The target is the uncharacterized protein YoaO from Bacillus subtilis.

Target sequence: KYEGSGKSGLWMSNLEKSDKTSIGPNYFLNLYWQGSKKEEKWTVVERITLYVDGEKYQDDNVDEYDLSEYTGDEMPGGGRMEDHISTFDYMPEDEVIGHDVLVKVEWRTGQKKQTEAIKLHKKPWYKK

Starting minibinder sequence: MSDEERVFEVFSSGTRLRFDRALARALRSGDPERYAEVLGKYEEFLVEQRAFARRYVARQRAAQ

Predicted starting complex, target first:
């Protein structure tokens, strides 16, 4: 569906449809670190902003995401720790699908602060 | 639970947990300006989310 990568090669992002809500079709945003595992442990996302058709639509500036907490480890008793960031839960389908979507990520690795914008494009599922 | 309350709970629950954690962190830091800032954002978020829930339910009912 909607997905994209930052020019730095450090981030990939997509919109994922949730079929499990009783409140109708909606989407959320996934954000994946694509850099080294060594740097991941020192990387903190400070803010995520989503723009729809050039206007600010949602702004996740509540608190930080410490990537060292997204290990993907299986937990005792079943289940798995998250291996990527998800935010902007329950965006109604008609407000995002069919629109131009851009994701701005502000982060730091160690003490180096960085920012990047990621355009999300409709892409076919990659499968053969 | 009303339809509006259900929509509010579903759409806001993740972000409310994050705000609760941010408030706790701000409290531990001993920075009253940061605490007030987070609290202000939290209050604004809740107002906006309840307005969104009302609009969403109204739109769903109009489509029936």

All structures and outcomes described here are computational predictions, not measurements.

The first mutant combines Leu17→Ala in the binder's first helix with Phe52→Lys in its second. Leu17 has no lasting contact with the target, while Phe52 rests on target Pro92. With these changes, the predicted complex seems slightly more tightly bound. Lys52 still lies against Pro92 and adds a hydrogen bond to the backbone of target Tyr90, whereas Ala17 stays out of contact. The new bond may explain the gain, though the changes are not separated here. Both carry forward.

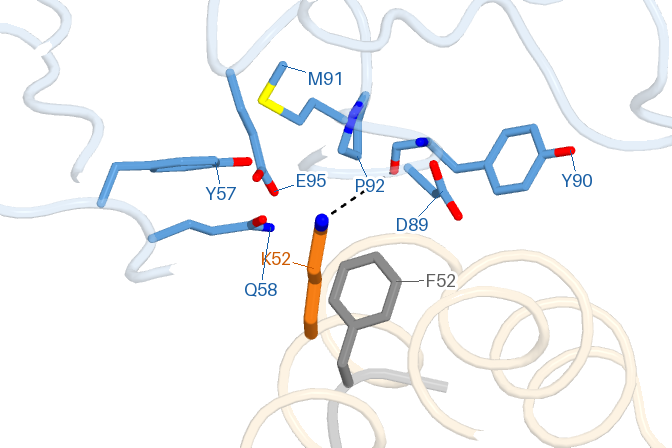
Phe52→Lys, with the old side chain in gray, the new one in orange and target residues, including Tyr90 and Pro92, in blue. The close-ups each come from a single predicted structure, whose polar contacts are dashed; a bond that most other predictions lack is treated as absent in the text.

Phe19→His replaces a first-helix ring that leans on target Val62. The modelled association with the target seems to hold, and the best design so far stays as it is. His19 also meets Val62, suggesting that either ring can supply this contact.

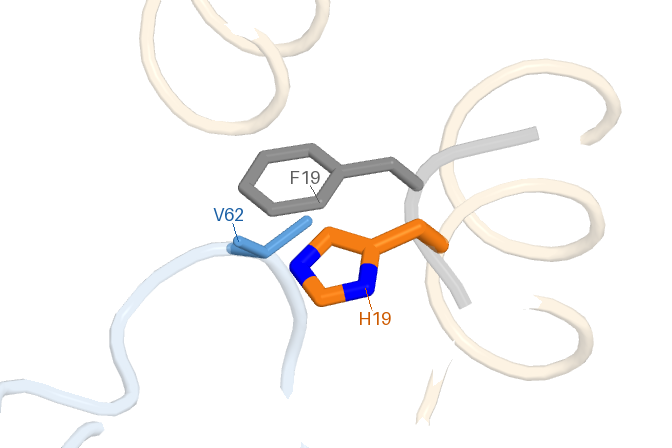
Phe19→His beside target Val62.

Val7→Tyr and Phe11→Trp enlarge two side chains on the first helix. Val7 only grazes target Ile23, while Phe11 sits against target Ile23, Tyr90 and Pro92. Predicted affinity roughly matches the best design so far, and neither change is kept. Tyr7 settles onto Ile23, and Trp11 retains the old contacts while hydrogen-bonding to target Asn26. Binder Lys41 and Lys52 lose their bonds to the target backbone, which may cancel those gains.

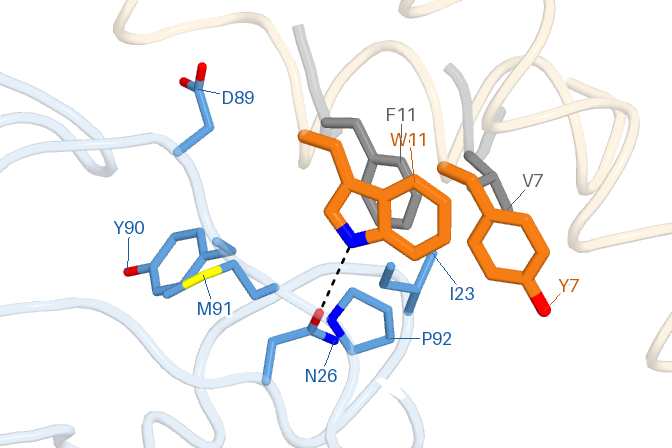
Val7→Tyr and Phe11→Trp with target Ile23, Asn26, Tyr90 and Pro92.

Phe19→Ile and Tyr56→Leu remove a ring from each helix. Phe19 touches target Val62, and Tyr56 contacts target Ile23 and Pro92 and hydrogen-bonds to the backbone of target Gly24. All told, this mutant is predicted to bind far more weakly, and it is dropped. Its placement on the target is too uncertain to show new contacts. Losing the tyrosine's ring and hydroxyl is a plausible cause, but Ile19 could share the blame.

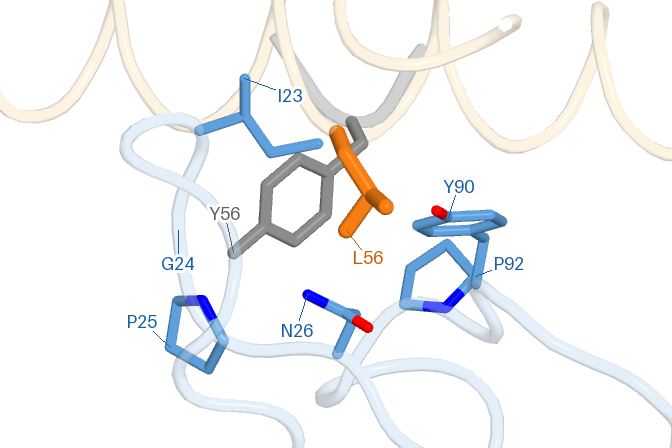
Tyr56→Leu, with the old binder laid onto the new pose, near target Ile23, Gly24 and Pro92.

Arg18→Phe alters a first-helix residue that forms a salt bridge with target Asp60, touches target Val62, and hydrogen-bonds to the target's Tyr65 and Asp63 backbone. With phenylalanine in place, the binder is expected to bind more loosely, so Arg18 stays. No reliable bound arrangement emerges. A rigid, nonpolar ring may fit poorly beside these acidic residues.

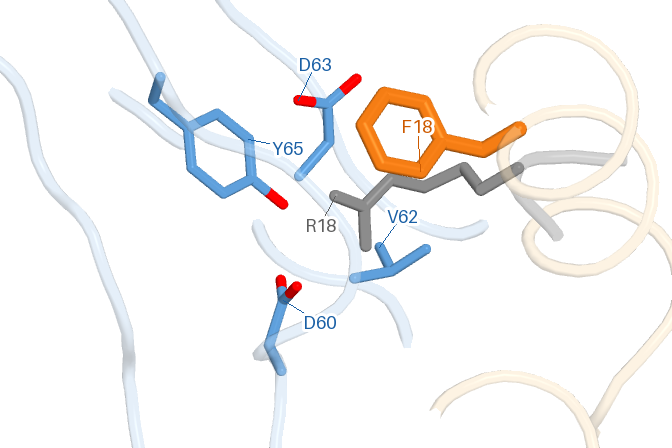
Arg18→Phe with target Asp60, Val62, Asp63 and Tyr65.

Arg18→Val puts a small side chain in place of the same salt bridge and hydrogen bonds. The computed complex seems about as tightly bound, and the change is not taken up. Val18 only brushes target Val62, Asp63 and Tyr65, while binder Arg6 and Val10 pick up contacts along the target loop from Thr21 to Ile23. The arginine's bonds thus appear dispensable in this design, and phenylalanine's penalty more likely reflects bulk or shape than lost charge.

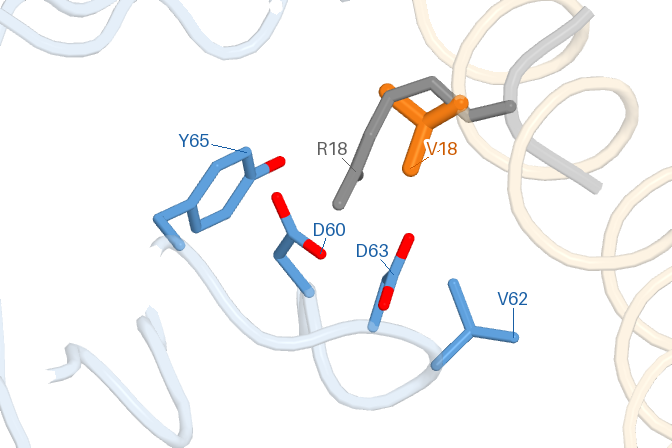
Arg18→Val with target Asp60, Val62, Asp63 and Tyr65.

Arg6→Asn and Val10→Phe both fall early in the first helix. Arg6 scarcely reaches target Ser22, and Val10 nestles against target Ile23 and Tyr90. With this pair, the predicted association seems to deteriorate, and both are set aside. The binder cannot be placed with confidence, so crowding by the larger Phe10 is only a guess.

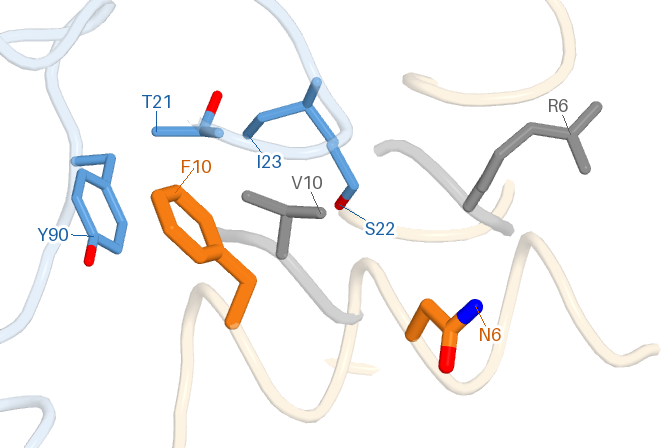
Arg6→Asn and Val10→Phe near target Thr21, Ser22, Ile23 and Tyr90.

Phe11→Leu swaps the ring lying against target Ile23, Tyr90 and Pro92 for a smaller hydrophobic group. Predicted affinity increases, and this mutant becomes the best design so far. Leu11 keeps only the Pro92 contact, but the backbones of binder Gly14 and Thr15 now hydrogen-bond to target Asp89, and binder Val10 reaches target Thr21. Binder Lys52 gives up its bond to target Tyr90 and engages target Tyr57 and Gln58. The smaller side chain probably lets the helix reseat with its backbone near Asp89.

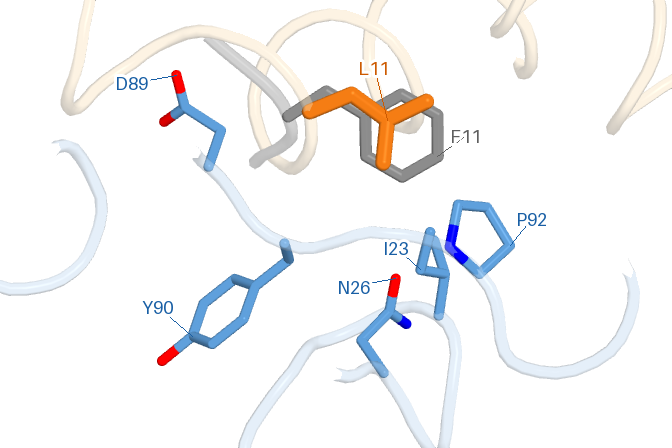
Phe11→Leu among target Ile23, Asp89, Tyr90 and Pro92.

Lys52→Arg keeps the positive charge in a larger group. Lys52 lies along target Tyr57, hydrogen-bonding to its backbone and to target Gln58. Overall, the mutant is predicted to bind more weakly, and lysine is retained. Arg52 still contacts Tyr57 but trades the lysine's bonds for one to the Tyr57 side chain and a salt bridge with target Glu95. Binder Arg55 loses its own bridge to Glu95, so the arginines may be competing for a partner.

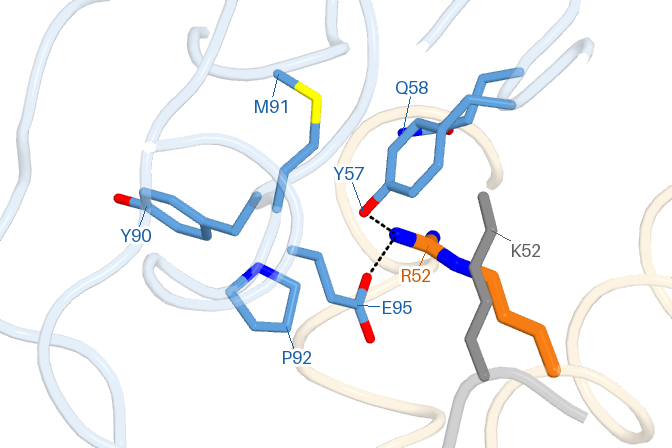
Lys52→Arg near target Tyr57, Gln58 and Glu95.

Gly14→Arg adds a long side chain where the first helix's backbone bonds to target Asp89. Once it is introduced, the binder is modelled as binding more loosely, so glycine stays. Arg14 keeps the backbone bond, spreads over target Phe28, Pro76, Gly77, Asp89 and Tyr90, and hydrogen-bonds to the target's Ser86 and Phe88 backbone. However, binder Arg18 loses target Gly77, and binder Arg55 loses its bridge to target Glu95. The added contacts may be worth less than those they displace.

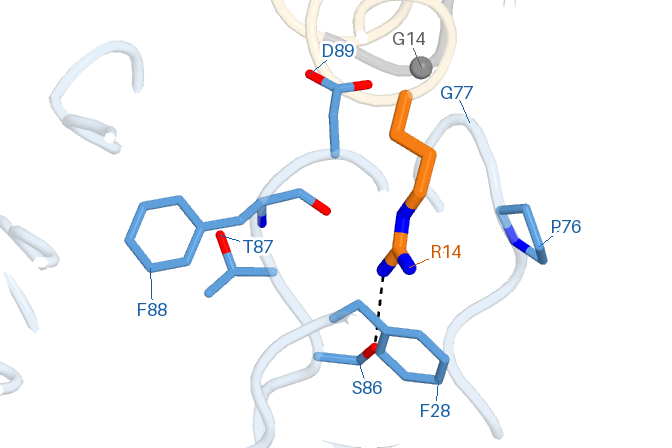
Gly14→Arg with target Phe28, Pro76, Gly77, Ser86, Phe88 and Asp89.

Lys52→Phe restores the starting residue where lysine bonds to target Tyr57 and Gln58. The predicted complex seems far more loosely bound, and the reversal is discarded. Phe52 returns to target Pro92, while binder Leu11 shifts from Pro92 to target Ile23 and Tyr90. The ring cannot make the lysine's hydrogen bonds and may displace Leu11. This isolates the value of Lys52, at least when leucine occupies position 11.

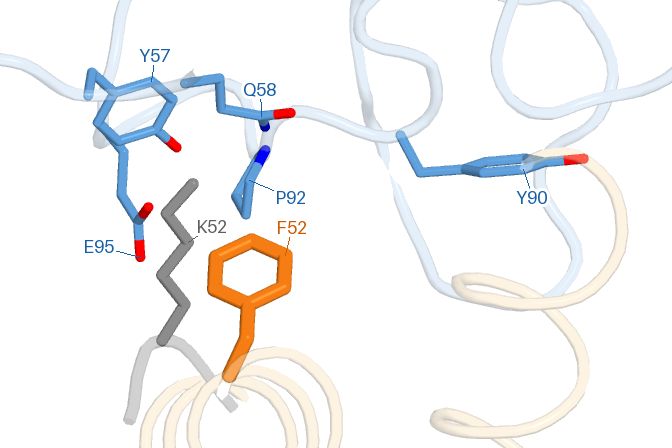
Lys52→Phe near target Tyr57, Gln58 and Pro92.

Leu11→Asn replaces the side chain touching target Pro92 with a polar one of similar size. The computed association seems to weaken, and Leu11 remains. Asn11 leaves Pro92 and hydrogen-bonds to the backbone of target Tyr90, while binder Arg18 and Lys41 lose hydrogen bonds elsewhere. Leucine's advantage therefore seems to depend on its nonpolar character as well as its size.

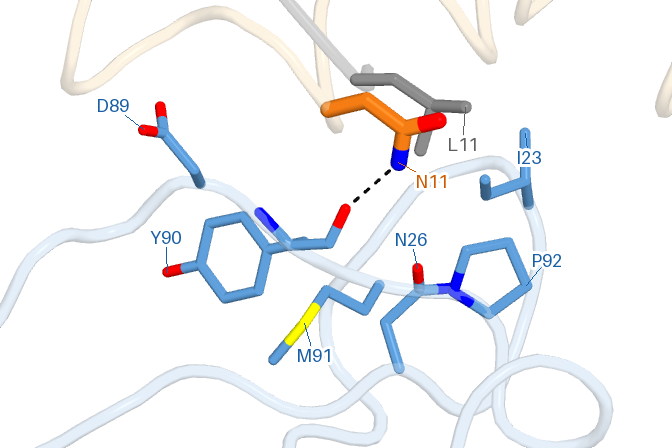
Leu11→Asn beside target Tyr90 and Pro92.

Glu44→Thr removes a negative charge from a second-helix position with no persistent target contact. Predicted affinity rises over the best design so far, and the change carries forward. Thr44 makes no lasting contact either, so the contacts do not explain the gain. Reduced repulsion from the target's acidic face is one possibility.

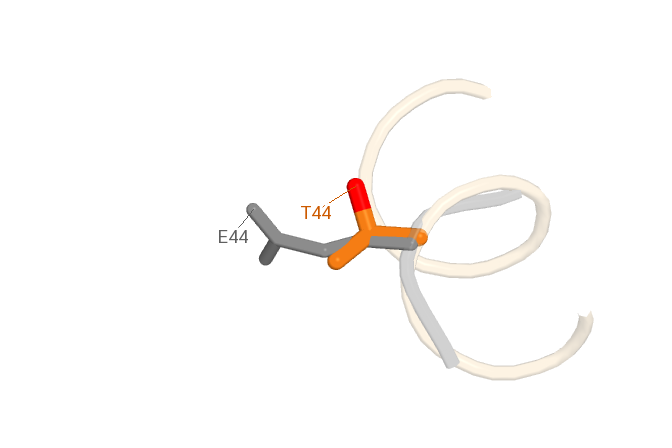
Glu44→Thr, with no target residue close enough to be drawn.

Val7→Ala and Leu27→Arg lie toward opposite ends of the first helix. Val7 now rests on target Ile23, while Leu27 has no regular partner on the target. Taken together, the changes are predicted to weaken binding, and neither is kept. Ala7 still touches Ile23 and Arg27 finds no stable contact, but binder Arg55 loses its bridge to target Glu95. Thinner packing at position 7 or an indirect effect of Arg27 could be responsible.

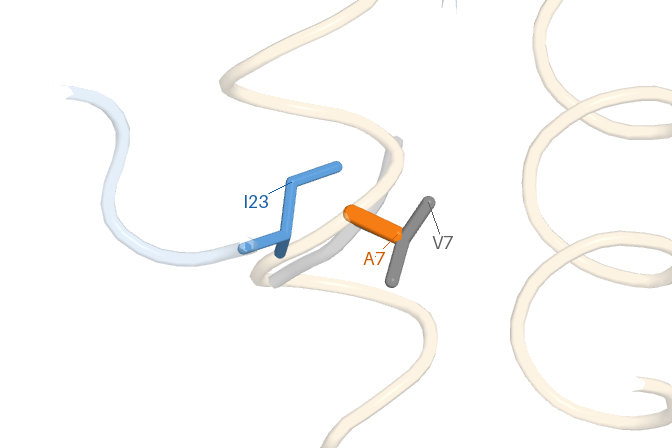
Val7→Ala beside target Ile23.

Val10→Gln puts a longer, polar side chain where valine meets target Thr21, Ile23 and Tyr90. With glutamine there, the binder is expected to hold the target more loosely, so Val10 stays. Gln10 keeps Thr21 and Ile23 but loses Tyr90, and the bridge from binder Arg55 to target Glu95 again disappears. A compact nonpolar group probably suits this patch better.

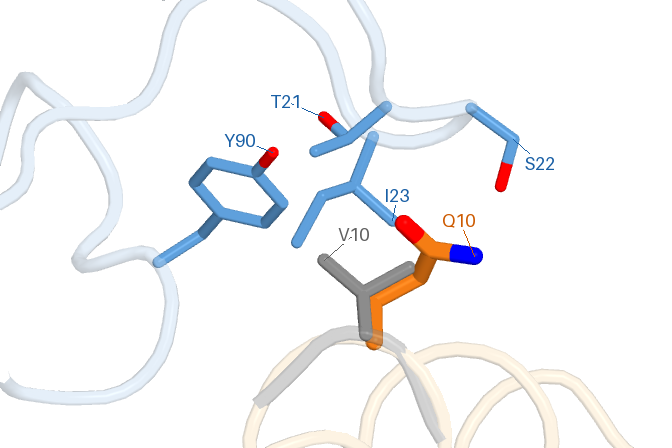
Val10→Gln among target Thr21, Ile23 and Tyr90.

The best design overall carries Phe11→Leu, Leu17→Ala, Glu44→Thr and Phe52→Lys. It is predicted to bind far better than the starting design, with moderate confidence in the modelled interface.

Final sequence: MSDEERVFEVLSSGTRARFDRALARALRSGDPERYAEVLGKYETFLVEQRAKARRYVARQRAAQ

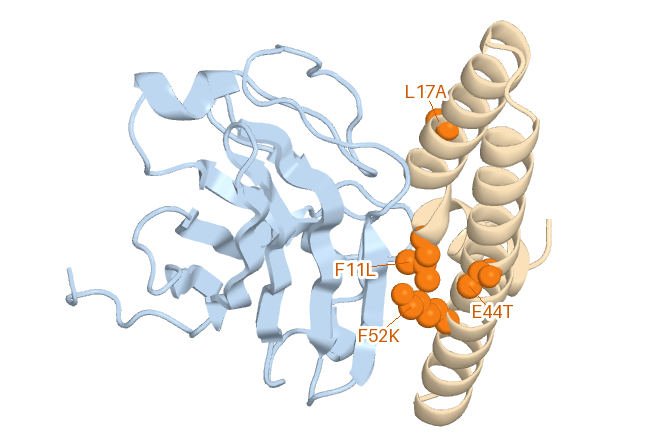
The whole final complex, with the target in pale blue, the binder in pale orange and the side chains that differ from the start as orange spheres.

The predictions favor a binder that covers target Ile23, Tyr90 and Pro92 with modest hydrophobic side chains, here Val7, Val10 and Leu11. At binder position 11, leucine does better than phenylalanine or asparagine. Glycine is preferred to arginine at position 14, where the binder backbone meets target Asp89. At position 52, lysine bonding to the backbone of target Tyr57 does better than arginine and far better than phenylalanine. Binder Tyr56, against target Ile23 and Pro92, looks worth preserving, although it is never changed alone.

Around this core, the favored design meets acidic target residues with binder arginines: Arg18 pairs with Asp60, Arg25 and Arg34 with Asp63, Arg55 with Glu95, and Arg59 with Asp94 and Glu95. Away from direct contact, threonine is favored over glutamate at binder position 44. In an earlier design, position 18 tolerates valine and position 19 histidine. The predictions argue against phenylalanine at 18 or 52, polar amides at 10 or 11, and added contacts that cost existing ones, notably the bridge from binder Arg55 to target Glu95, which several disfavored mutants lose.